# An antibody Fv against a winged helix-turn-helix regulator

The starting design is an antibody Fv that sits on a largely helical face of its target, a winged helix-turn-helix transcriptional regulator from Bacteroidota.

Target: MAITYEKKLPTVLNNGLGKFFEVISGKWKAFLLFHIHTGVKRPGQLQRIIPEADRRVLDQQLNELLIHGLLHKKIVEQKPLHVEYELTTIGESILPVLCKMNDWGDFYKEENERRSHNEK

Starting design: VH: EVQLVESGGGLVQPGGSLRLSCAASGFTLDSYIMHWVRQAPGKGLEWVASIWADLDVTSYADSVKGRFTISADTSKNTAYLQMNSLRAEDTAVYYCARDSSPYLEQFFGGFGLLYWGQGTLVTVSS VL: DIQMTQSPSSLSASVGDRVTITCRASQSLLNGLAWYQQKPGKAPKLLIYSASKLQSGVPSRFSGSRSGTDFTLTISSLQPEDFATYYCQQMGKDPRVTFGQGTKVEIK

Here is the predicted structure of the unmutated complex.
């Protein structure tokens, strides 16, 4: 008998925004989705472009994206084992949302630079 | 200063092969995606292929997939386009181009082909 | 794959006119859209990236905007040196790149 652990969200988070953050929470998940979409599909390649990430954290976040149905895993070769990730249709659908978040993040970076300059 | 110089164009018969080179200076290839874009006489721009040499990530237009191979030699700071099984419709000026910023410094935008070579003409004719 | 429909295919205008060129994508775009100017016998020149960001050294009479999958390049006051062909471009999945068909701008 398999026991699955399931988090229960508070009622205030049982909505679209709460679900969104459950799915995308993780420092690297947005980066992983973007890079896989643009052709960087192997775990080793993804690690090389995010050298700051702990490999176990990166693997955990990839697995969470799999579990939430944003990625699927493809075995390209068995010997040596060659695995690639690809975005699902659901995984592709989140990218425009992440683009808007990136636009706001760029604005925030510029605002922080202005605030730093003024505080000198 | 960034410069891209294409070479290797010429006249070739249908079914023949040709290798184009794109010598880069003023930057190193490893952090950038390099592109080949062609333009048939009197026609618009058509993307052909791209490479990120450091990761060996490549992509091809459907019209050339299986016939053309993009590669790079980072020790020579040069990208290549090997063109096999050439057809009359491959006749074009071939440009190499580089993005405006290193790939990893961009997220969901900011890409643009800022630097272009002058082009090299490929003519496929009997 | 993403299709880019650029319109018009050509136009004629006078110096000082406001000129508008449109690109429509068949799907939602990732990574924005770029605009290029190309003069005969020359390589394309980047004008606009990320749909609306002006490339350094490009005159401020050029601007870009986006509404959904519709993108617009505007030249607020056409100058004689703006005679050229204009292309839109975006990067899609598996970094496939697509160019619009081009718009030839002729000055009367």
């Amino acid at each position: 008998m398999a026991i699955t652990y399931e988090k229960k969200l508070p009622t205030v988070l049982n909505n679209g925004l709460g679900k969104f953050f459950e799915v995308i929470s993780g420092k690297w998940k947005a980066f992983l989705l973007f890079h896989i979409h643009t052709g960087v599909k192997r775990p080793g390649q993804l690690q090389r472009i995010i050298p700051e990430a702990d490999r176990r954290v990166l693997d955990q976040q990839l697995n969470e994206l799999l579990i939430h149905g944003l990625l699927h895993k493809k075995i390209v070769e068995q010997k040596p084992l060659h695995v690639e990730y690809e975005l699902t249709t659901i995984g592709e659908s989140i990218l425009p949302v992440l683009c808007k978040m990136n636009d706001w993040g760029d604005f925030y970076k510029e605002e922080n630079e202005r605030r730093s300059h003024n505080e000198k | 200063e960034v410069q891209l110089v294409e070479s290797g164009g010429g006249l070739v018969q249908p079914g023949g092969s040709l290798r184009l080179s794109c010598a880069a200076s003023g930057f190193t290839l490893d952090s950038y995606i390099m592109h080949w874009v062609r333009q048939a006489p009197g026609k618009g721009l058509e993307w052909v292929a791209s490479i990120w040499a450091d990761l060996d990530v490549t992509s091809y237009a459907d019209s050339v997939k299986g016939r053309f191979t993009i590669s790079a030699d980072t020790s020579k700071n040069t990208a290549y386009l090997q063109m096999n099984s050439l057809r009359a419709e491959d006749t074009a000026v071939y440009y190499c181009a580089r993005d405006s910023s290193p790939y990893l410094e961009q997220f969901f935008g900011g890409f643009g082909l800022l630097y272009w070579g002058q082009g090299t003409l490929v003519t496929v004719s009997s | 794959d993403i299709q880019m429909t650029q319109s018009p295919s050509s136009l004629s205008a006078s110096v000082g006119d406001r000129v508008t060129i449109t690109c429509r994508a068949s799907q939602s775009l990732l990574n924005g859209l770029a605009w290029y100017q190309q003069k005969p016998g020359k390589a394309p020149k980047l004008l606009i990236y990320s749909a609306s960001k002006l490339q350094s050294g490009v005159p401020s009479r050029f601007s870009g905007s986006r509404s959904g999958t519709d993108f617009t390049l505007t030249i607020s006051s056409l100058q004689p040196e703006d005679f050229a062909t204009y292309y839109c471009q975006q990067m899609g999945k598996d970094p496939r790149v697509t160019f619009g068909q081009g718009t030839k701008v002729e000055i009367k």

None of these antibodies has been made or assayed; structures and binding effects alike are predictions. Numbering is sequential along each chain. Binder residues are labelled heavy or light, and all others belong to the target.

From CDR-H3, heavy Phe107 and heavy Phe108 lie on a hydrophobic patch around Phe34, while heavy Tyr103 hydrogen bonds to His35 and Thr38. CDR-H2 covers Val40, Arg48 and Ile49. In CDR-L3, light Lys93 forms a salt bridge with Glu92, as does light Asp94 with Lys41. Each design is built on the best so far, the parent, and compared with it.

## Heavy valine 57 to threonine, heavy phenylalanine 107 to tryptophan

Heavy Val57 rests on Gly39, and heavy Phe107 contacts Phe31, Phe34 and Asn102. Replacing both is predicted to impair binding. The threonine hydrogen bonds to Gln45, but the tryptophan gives up the packing and backbone hydrogen bond at Asn102, and the Lys41 salt bridge disappears. Those losses may outweigh the gain.

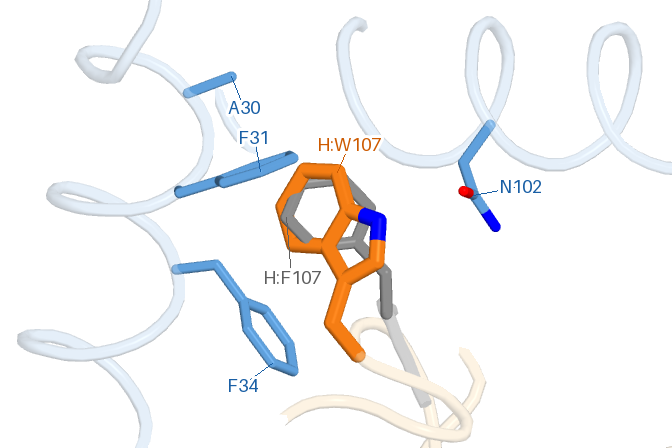
Heavy phenylalanine 107 (gray) to tryptophan (orange), with target Phe31, Phe34 and Asn102 in blue. The close-ups each come from a single predicted structure, whose polar contacts are dashed; a bond that most other predictions lack is treated as absent in the text.

## Heavy tyrosine 103 to glutamate, heavy phenylalanine 108 to methionine

Heavy Tyr103 engages His35 and Thr38, while heavy Phe108 nestles among target Phe34, Leu95, Leu98 and Cys99. Predicted binding is greatly reduced. Neither new residue can be placed reliably, so the cost of removing two interface rings is only a plausible explanation.

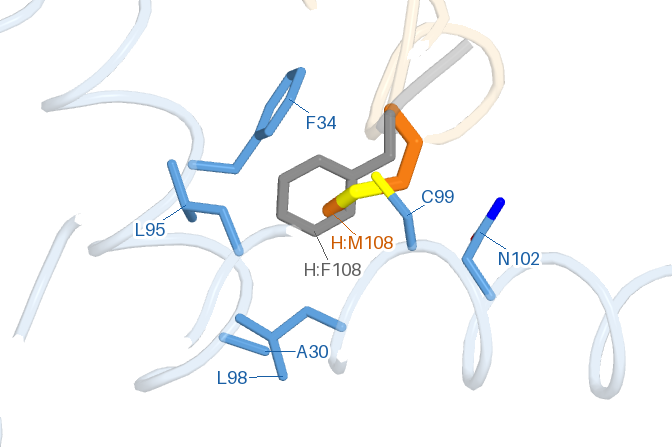
Heavy phenylalanine 108 to methionine, beside target Phe34, Leu95, Leu98 and Cys99.

## Heavy glutamate 105 to glutamine, light asparagine 31 to tyrosine

Heavy Glu105 has no lasting contact, and light Asn31 only grazes Cys99. The pair is predicted to improve binding, and this design becomes the parent. The tyrosine lies against Phe34, His37 and Thr38 and hydrogen bonds to His37, although heavy Tyr103 loses its hydrogen bonds. Either the added packing or the removed charge could be responsible.

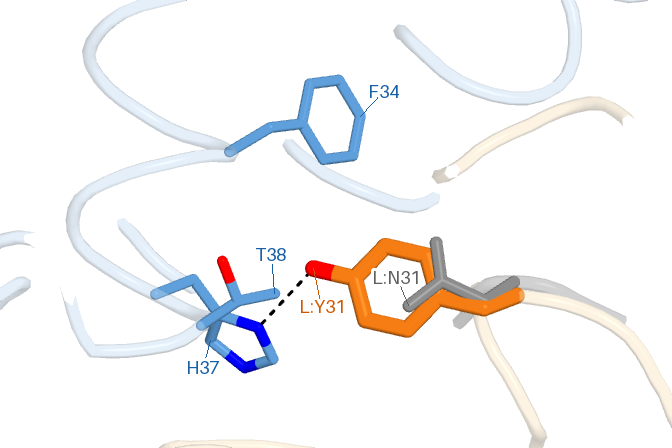
Light asparagine 31 to tyrosine, with Phe34, His37 and Thr38.

## Heavy phenylalanine 107 to leucine, light valine 97 to threonine

Heavy Phe107 now touches Phe34, His35 and Thr38; light Val97 has no regular partner on the target. Predicted binding is reduced. The leucine reaches only Phe31 and Phe34, the threonine adds no contact, and heavy Leu104 leaves His35. Thinner coverage of His35 may be the cost in this setting.

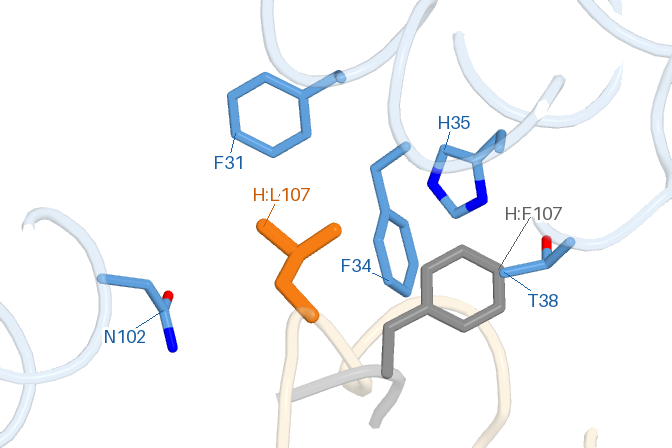
Heavy phenylalanine 107 to leucine, near Phe31, Phe34, His35 and Thr38.

## Heavy valine 57 to isoleucine, light proline 95 to leucine

Heavy Val57 sits on Gly39 and Val40, and light Pro95 just brushes Thr38. Predicted binding is improved, and both substitutions are kept. The isoleucine spans Val40 and Gln45, while the leucine settles against Thr38. A little more aliphatic reach probably fits this part of the surface more closely.

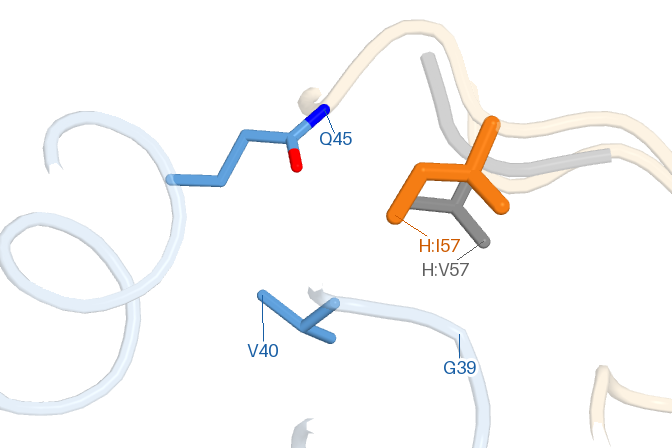
Heavy valine 57 to isoleucine, with Gly39, Val40 and Gln45.

## Heavy aspartate 54 to serine, heavy tyrosine 103 to asparagine, light glycine 92 to tryptophan

Heavy Tyr103 leans on Ile49, whereas heavy Asp54 and light Gly92 scarcely reach Arg48 and His37, respectively. Predicted binding is essentially unchanged, so the parent stays. The serine gains a backbone hydrogen bond to Arg48, and the asparagine makes only glancing contacts. The tryptophan packs and hydrogen bonds with His37 as light Tyr31 releases it, suggesting an even trade.

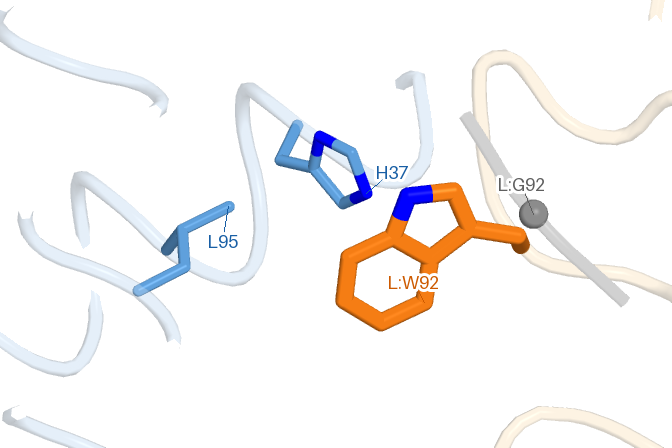
Light glycine 92 to tryptophan, beside target His37 and Leu95.

## Heavy aspartate 54 to glutamate, light tyrosine 31 to arginine

Heavy Asp54 skims Arg48, and light Tyr31 covers Phe34, His37 and Thr38. These substitutions leave predicted binding about the same and are not kept. Neither new side chain holds a contact, but light Leu30 moves onto His37. That may compensate, and the tyrosine appears dispensable.

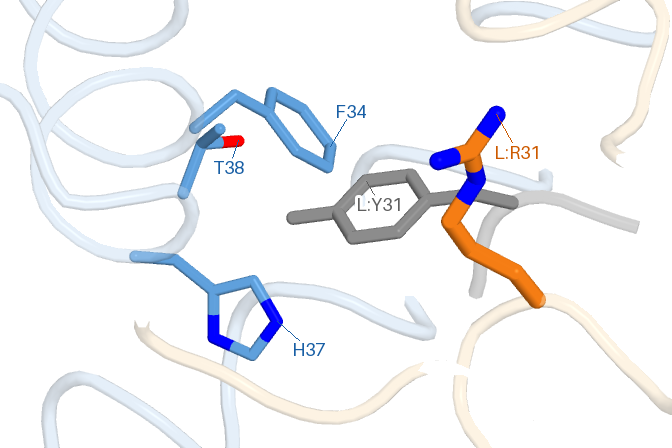
Light tyrosine 31 to arginine, with Phe34, His37 and Thr38.

## Heavy tryptophan 52 to isoleucine, heavy leucine 104 to proline, heavy phenylalanine 107 to leucine

Heavy Trp52 contacts Val40 and Ile49, heavy Leu104 meets Phe31, and heavy Phe107 touches Phe34 and Thr38. Together the substitutions are predicted to improve binding, giving a new parent. The isoleucine makes no lasting contact, but the proline fits against His35 and Ile49 and the leucine against Phe34 and His35. Heavy Tyr103 regains its hydrogen bonds to His35 and Thr38. Proline restricts the backbone and may shape CDR-H3 favorably, though its effect is not isolated.

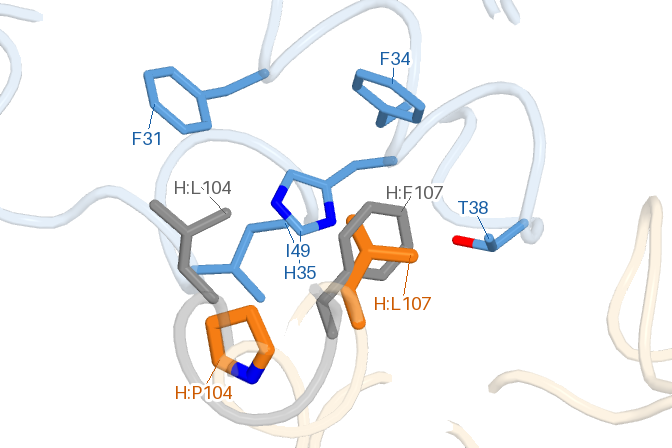
Heavy phenylalanine 107 to leucine and heavy leucine 104 to proline, with Phe34, His35 and Ile49.

## Heavy leucine 55 to glutamine, light tyrosine 31 to lysine, light leucine 95 to phenylalanine

Heavy Leu55 touches Ile49 and bonds through its backbone to Gln45. Light Tyr31 covers Phe34, His37 and Thr38, and light Leu95 shares a backbone hydrogen bond with Thr38. Predicted binding is reduced. The glutamine adds a hydrogen bond to Arg48, the lysine makes one to Thr38, and the phenylalanine spreads from Thr38 to Val40. Heavy Tyr103, however, loses its Thr38 bond, and the new polar contacts may not repay the cost of shedding water.

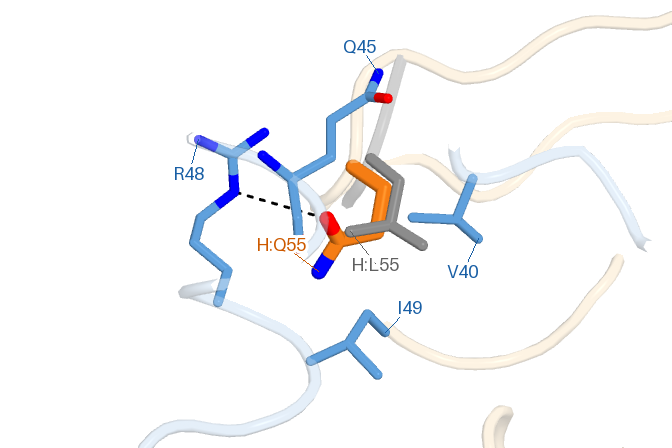
Heavy leucine 55 to glutamine, near Gln45, Arg48 and Ile49.

## Heavy leucine 107 to phenylalanine, light leucine 30 to tryptophan, light tyrosine 31 to asparagine

Heavy Leu107 contacts Phe34 and His35; light Leu30 rests on target Leu95, Pro96 and Cys99; light Tyr31 still covers Phe34, His37 and Thr38. This combination, which restores two starting residues, is predicted to improve binding and is carried forward. The phenylalanine reaches Ala30, Phe31, Phe34 and Asn102. The tryptophan lies across Phe34, His37 and Cys99, hydrogen bonding to His37, and the asparagine bonds to Asp103. The indole seems to assume the tyrosine's role, freeing its neighbor for a polar contact.

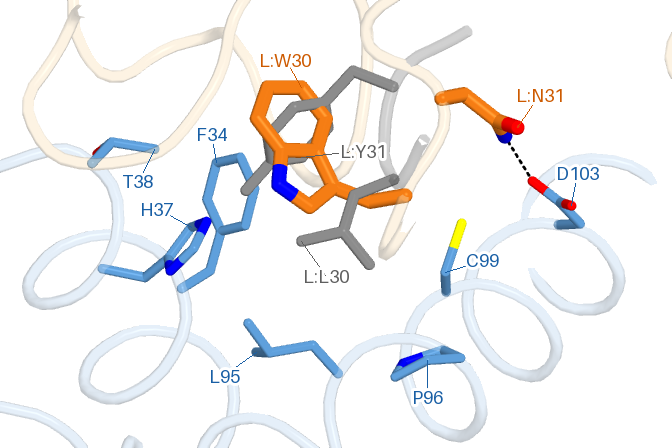
Light leucine 30 to tryptophan and light tyrosine 31 to asparagine, with Phe34, His37, Cys99 and Asp103.

## Heavy isoleucine 57 to glutamine, heavy phenylalanine 108 to tryptophan, light tryptophan 30 to asparagine

Heavy Ile57 spans Val40 and Gln45, heavy Phe108 sits among target Phe34, Leu95, Leu98 and Cys99, and light Trp30 covers Phe34, His37 and Cys99. Predicted binding is sharply reduced. The glutamine shifts to Gly39, the new tryptophan exchanges target Leu95 for Asn102, and the asparagine merely grazes Phe34. Lost hydrophobic packing is the likely cause.

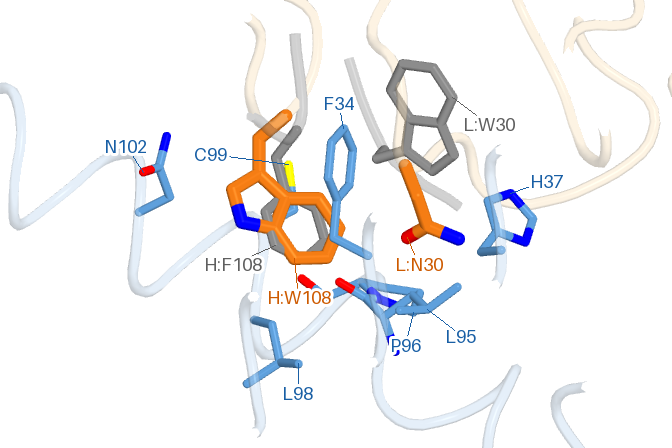
Heavy phenylalanine 108 to tryptophan and light tryptophan 30 to asparagine, around Phe34, His37 and Cys99.

## Heavy aspartate 54 to threonine, heavy phenylalanine 108 to valine, light leucine 95 to aspartate

Heavy Asp54 brushes Arg48, heavy Phe108 occupies its hydrophobic site, and light Leu95 pairs with the Thr38 backbone. The substitutions are predicted to impair binding severely. The threonine remains peripheral and the aspartate keeps the backbone bond, but the valine touches only Cys99 and Asn102. It is probably too short to bridge Phe34 and the target's leucines.

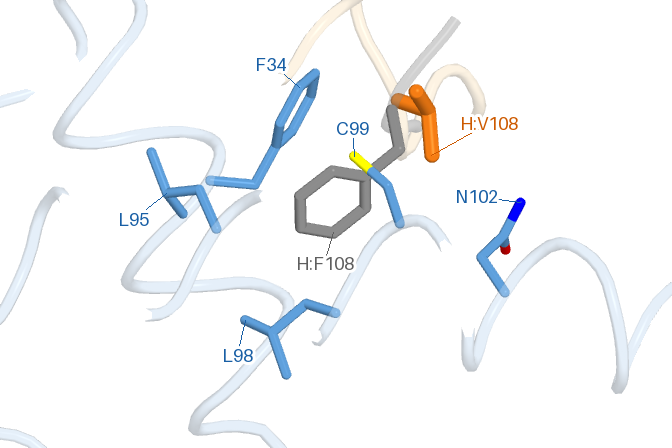
Heavy phenylalanine 108 to valine, with Phe34, Leu98, Cys99 and Asn102.

## Heavy proline 104 to leucine, light leucine 29 to histidine, light asparagine 31 to tyrosine

Heavy Pro104 meets Phe31, His35 and Ile49, light Leu29 rests on target Leu95 and Pro96, and light Asn31 bonds to Asp103. Here predicted binding is reduced. The leucine keeps only Ile49, the histidine disengages, and the tyrosine bonds to His37 instead of Asp103. Packing lost on both chains could account for this.

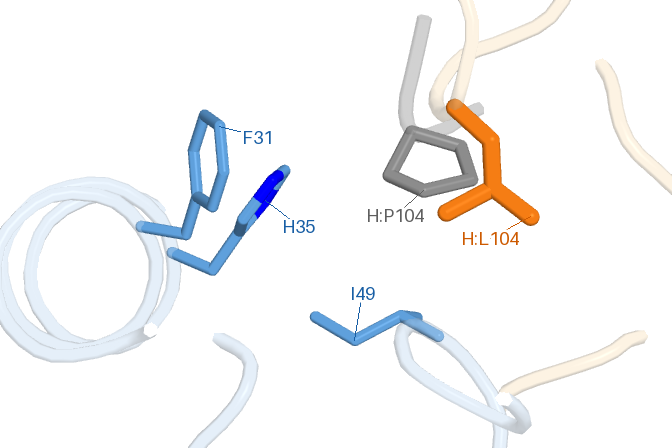
Heavy proline 104 to leucine, beside Phe31, His35 and Ile49.

## Heavy isoleucine 57 to methionine, light leucine 95 to valine

Heavy Ile57 contacts Val40 and Gln45, and light Leu95 holds the Thr38 backbone. These conservative substitutions are predicted to impair binding. The methionine trades Gln45 for Gly39, while the valine keeps the backbone bond and lies against Thr38. Such modest contact changes do not clearly explain the result.

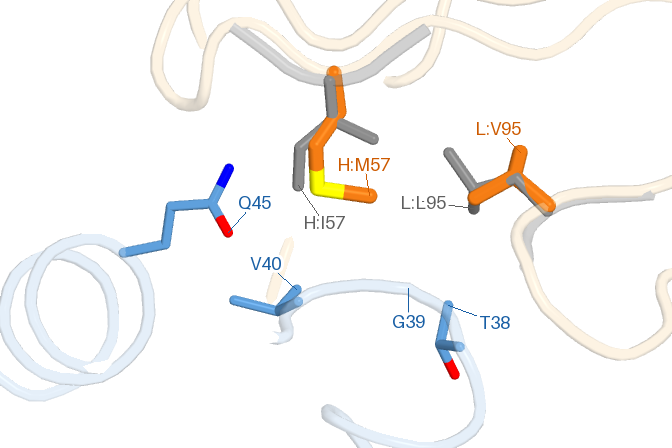
Heavy isoleucine 57 to methionine and light leucine 95 to valine, with Thr38, Gly39, Val40 and Gln45.

## Heavy aspartate 56 to threonine, heavy proline 104 to leucine, light glycine 92 to arginine

Heavy Asp56 skims Gln45 and Arg48, light Gly92 skims His37, and heavy Pro104 fits against Phe31, His35 and Ile49. Predicted binding is greatly reduced. The leucine again retains only Ile49, the threonine hardly reaches Gln45, and the arginine finds no stable partner. Losing the proline probably contributes, but the contacts do not explain the size of the drop.

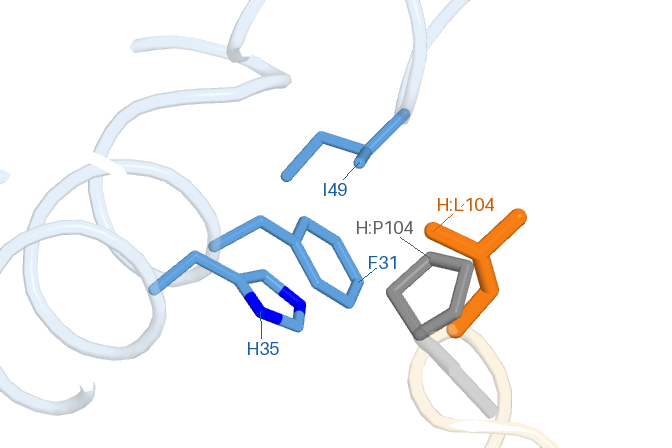
Heavy proline 104 to leucine, with Phe31, His35 and Ile49.

## Heavy isoleucine 57 to tyrosine, heavy glycine 109 to phenylalanine

Heavy Ile57 lies on Val40 and Gln45, and heavy Gly109 lightly touches Phe34. The two rings are predicted to impair binding strongly. The tyrosine moves to Gly39 and bonds to the Thr38 backbone. The phenylalanine takes Asn102 from heavy Phe107, while heavy Pro104 loses Phe31 and heavy Phe108 loses target Leu95. Extra bulk may be unseating CDR-H3.

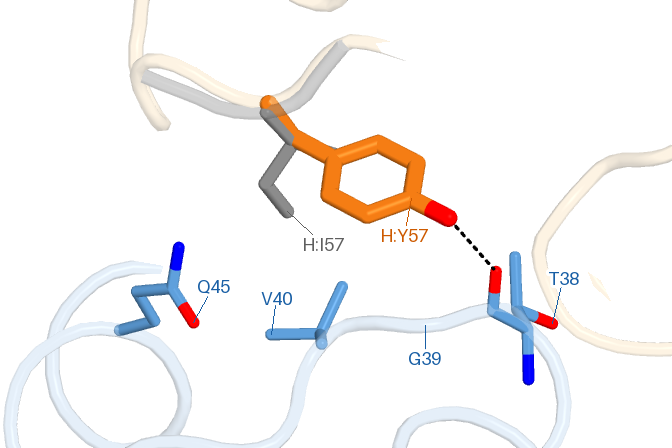
Heavy isoleucine 57 to tyrosine, near Thr38, Gly39, Val40 and Gln45.

## The resulting design and what the target wants

The best design is the parent that introduced light Trp30: VH: EVQLVESGGGLVQPGGSLRLSCAASGFTLDSYIMHWVRQAPGKGLEWVASIIADLDITSYADSVKGRFTISADTSKNTAYLQMNSLRAEDTAVYYCARDSSPYPQQFFGGFGLLYWGQGTLVTVSS VL: DIQMTQSPSSLSASVGDRVTITCRASQSLWNGLAWYQQKPGKAPKLLIYSASKLQSGVPSRFSGSRSGTDFTLTISSLQPEDFATYYCQQMGKDLRVTFGQGTKVEIK

It differs from the start by heavy tryptophan 52 to isoleucine, heavy valine 57 to isoleucine, heavy leucine 104 to proline, light leucine 30 to tryptophan and light proline 95 to leucine. Predicted binding is greatly improved over the start, and the interface is modelled with confidence.

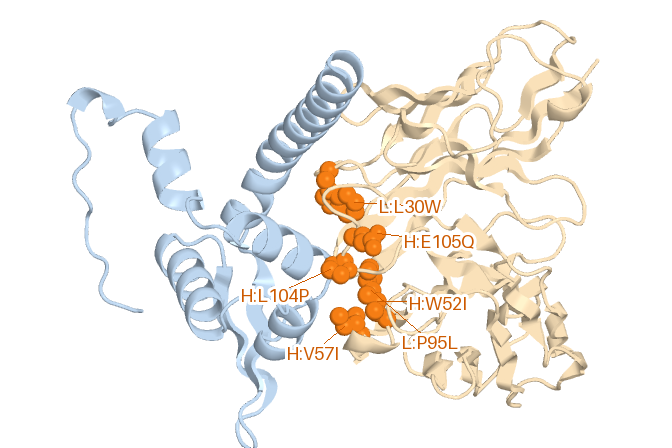
The final complex, with the target pale blue, the binder pale orange and side chains differing from the start as orange spheres.

Because substitutions always come in groups, individual preferences are inferences. The predictions favor aromatic cover around Phe34, supplied by heavy Phe107, heavy Phe108 and light Trp30, although leucine can serve at heavy 107 in some settings. They also favor heavy Pro104 against His35 and Ile49, heavy Tyr103 hydrogen bonding to His35 and Thr38, and branched, aliphatic heavy Ile57 on Val40 and Gln45. Around this core, light Asn31 bonds to Asp103, light Lys93 and light Asp94 provide salt bridges, and light Leu95 pairs with the Thr38 backbone.

The predictions argue against replacing heavy Phe108, since designs with methionine, tryptophan or valine there all fare far worse. They also disfavor designs that add bulk at heavy Gly109, return heavy Pro104 to leucine, or give up hydrophobic packing for an isolated hydrogen bond.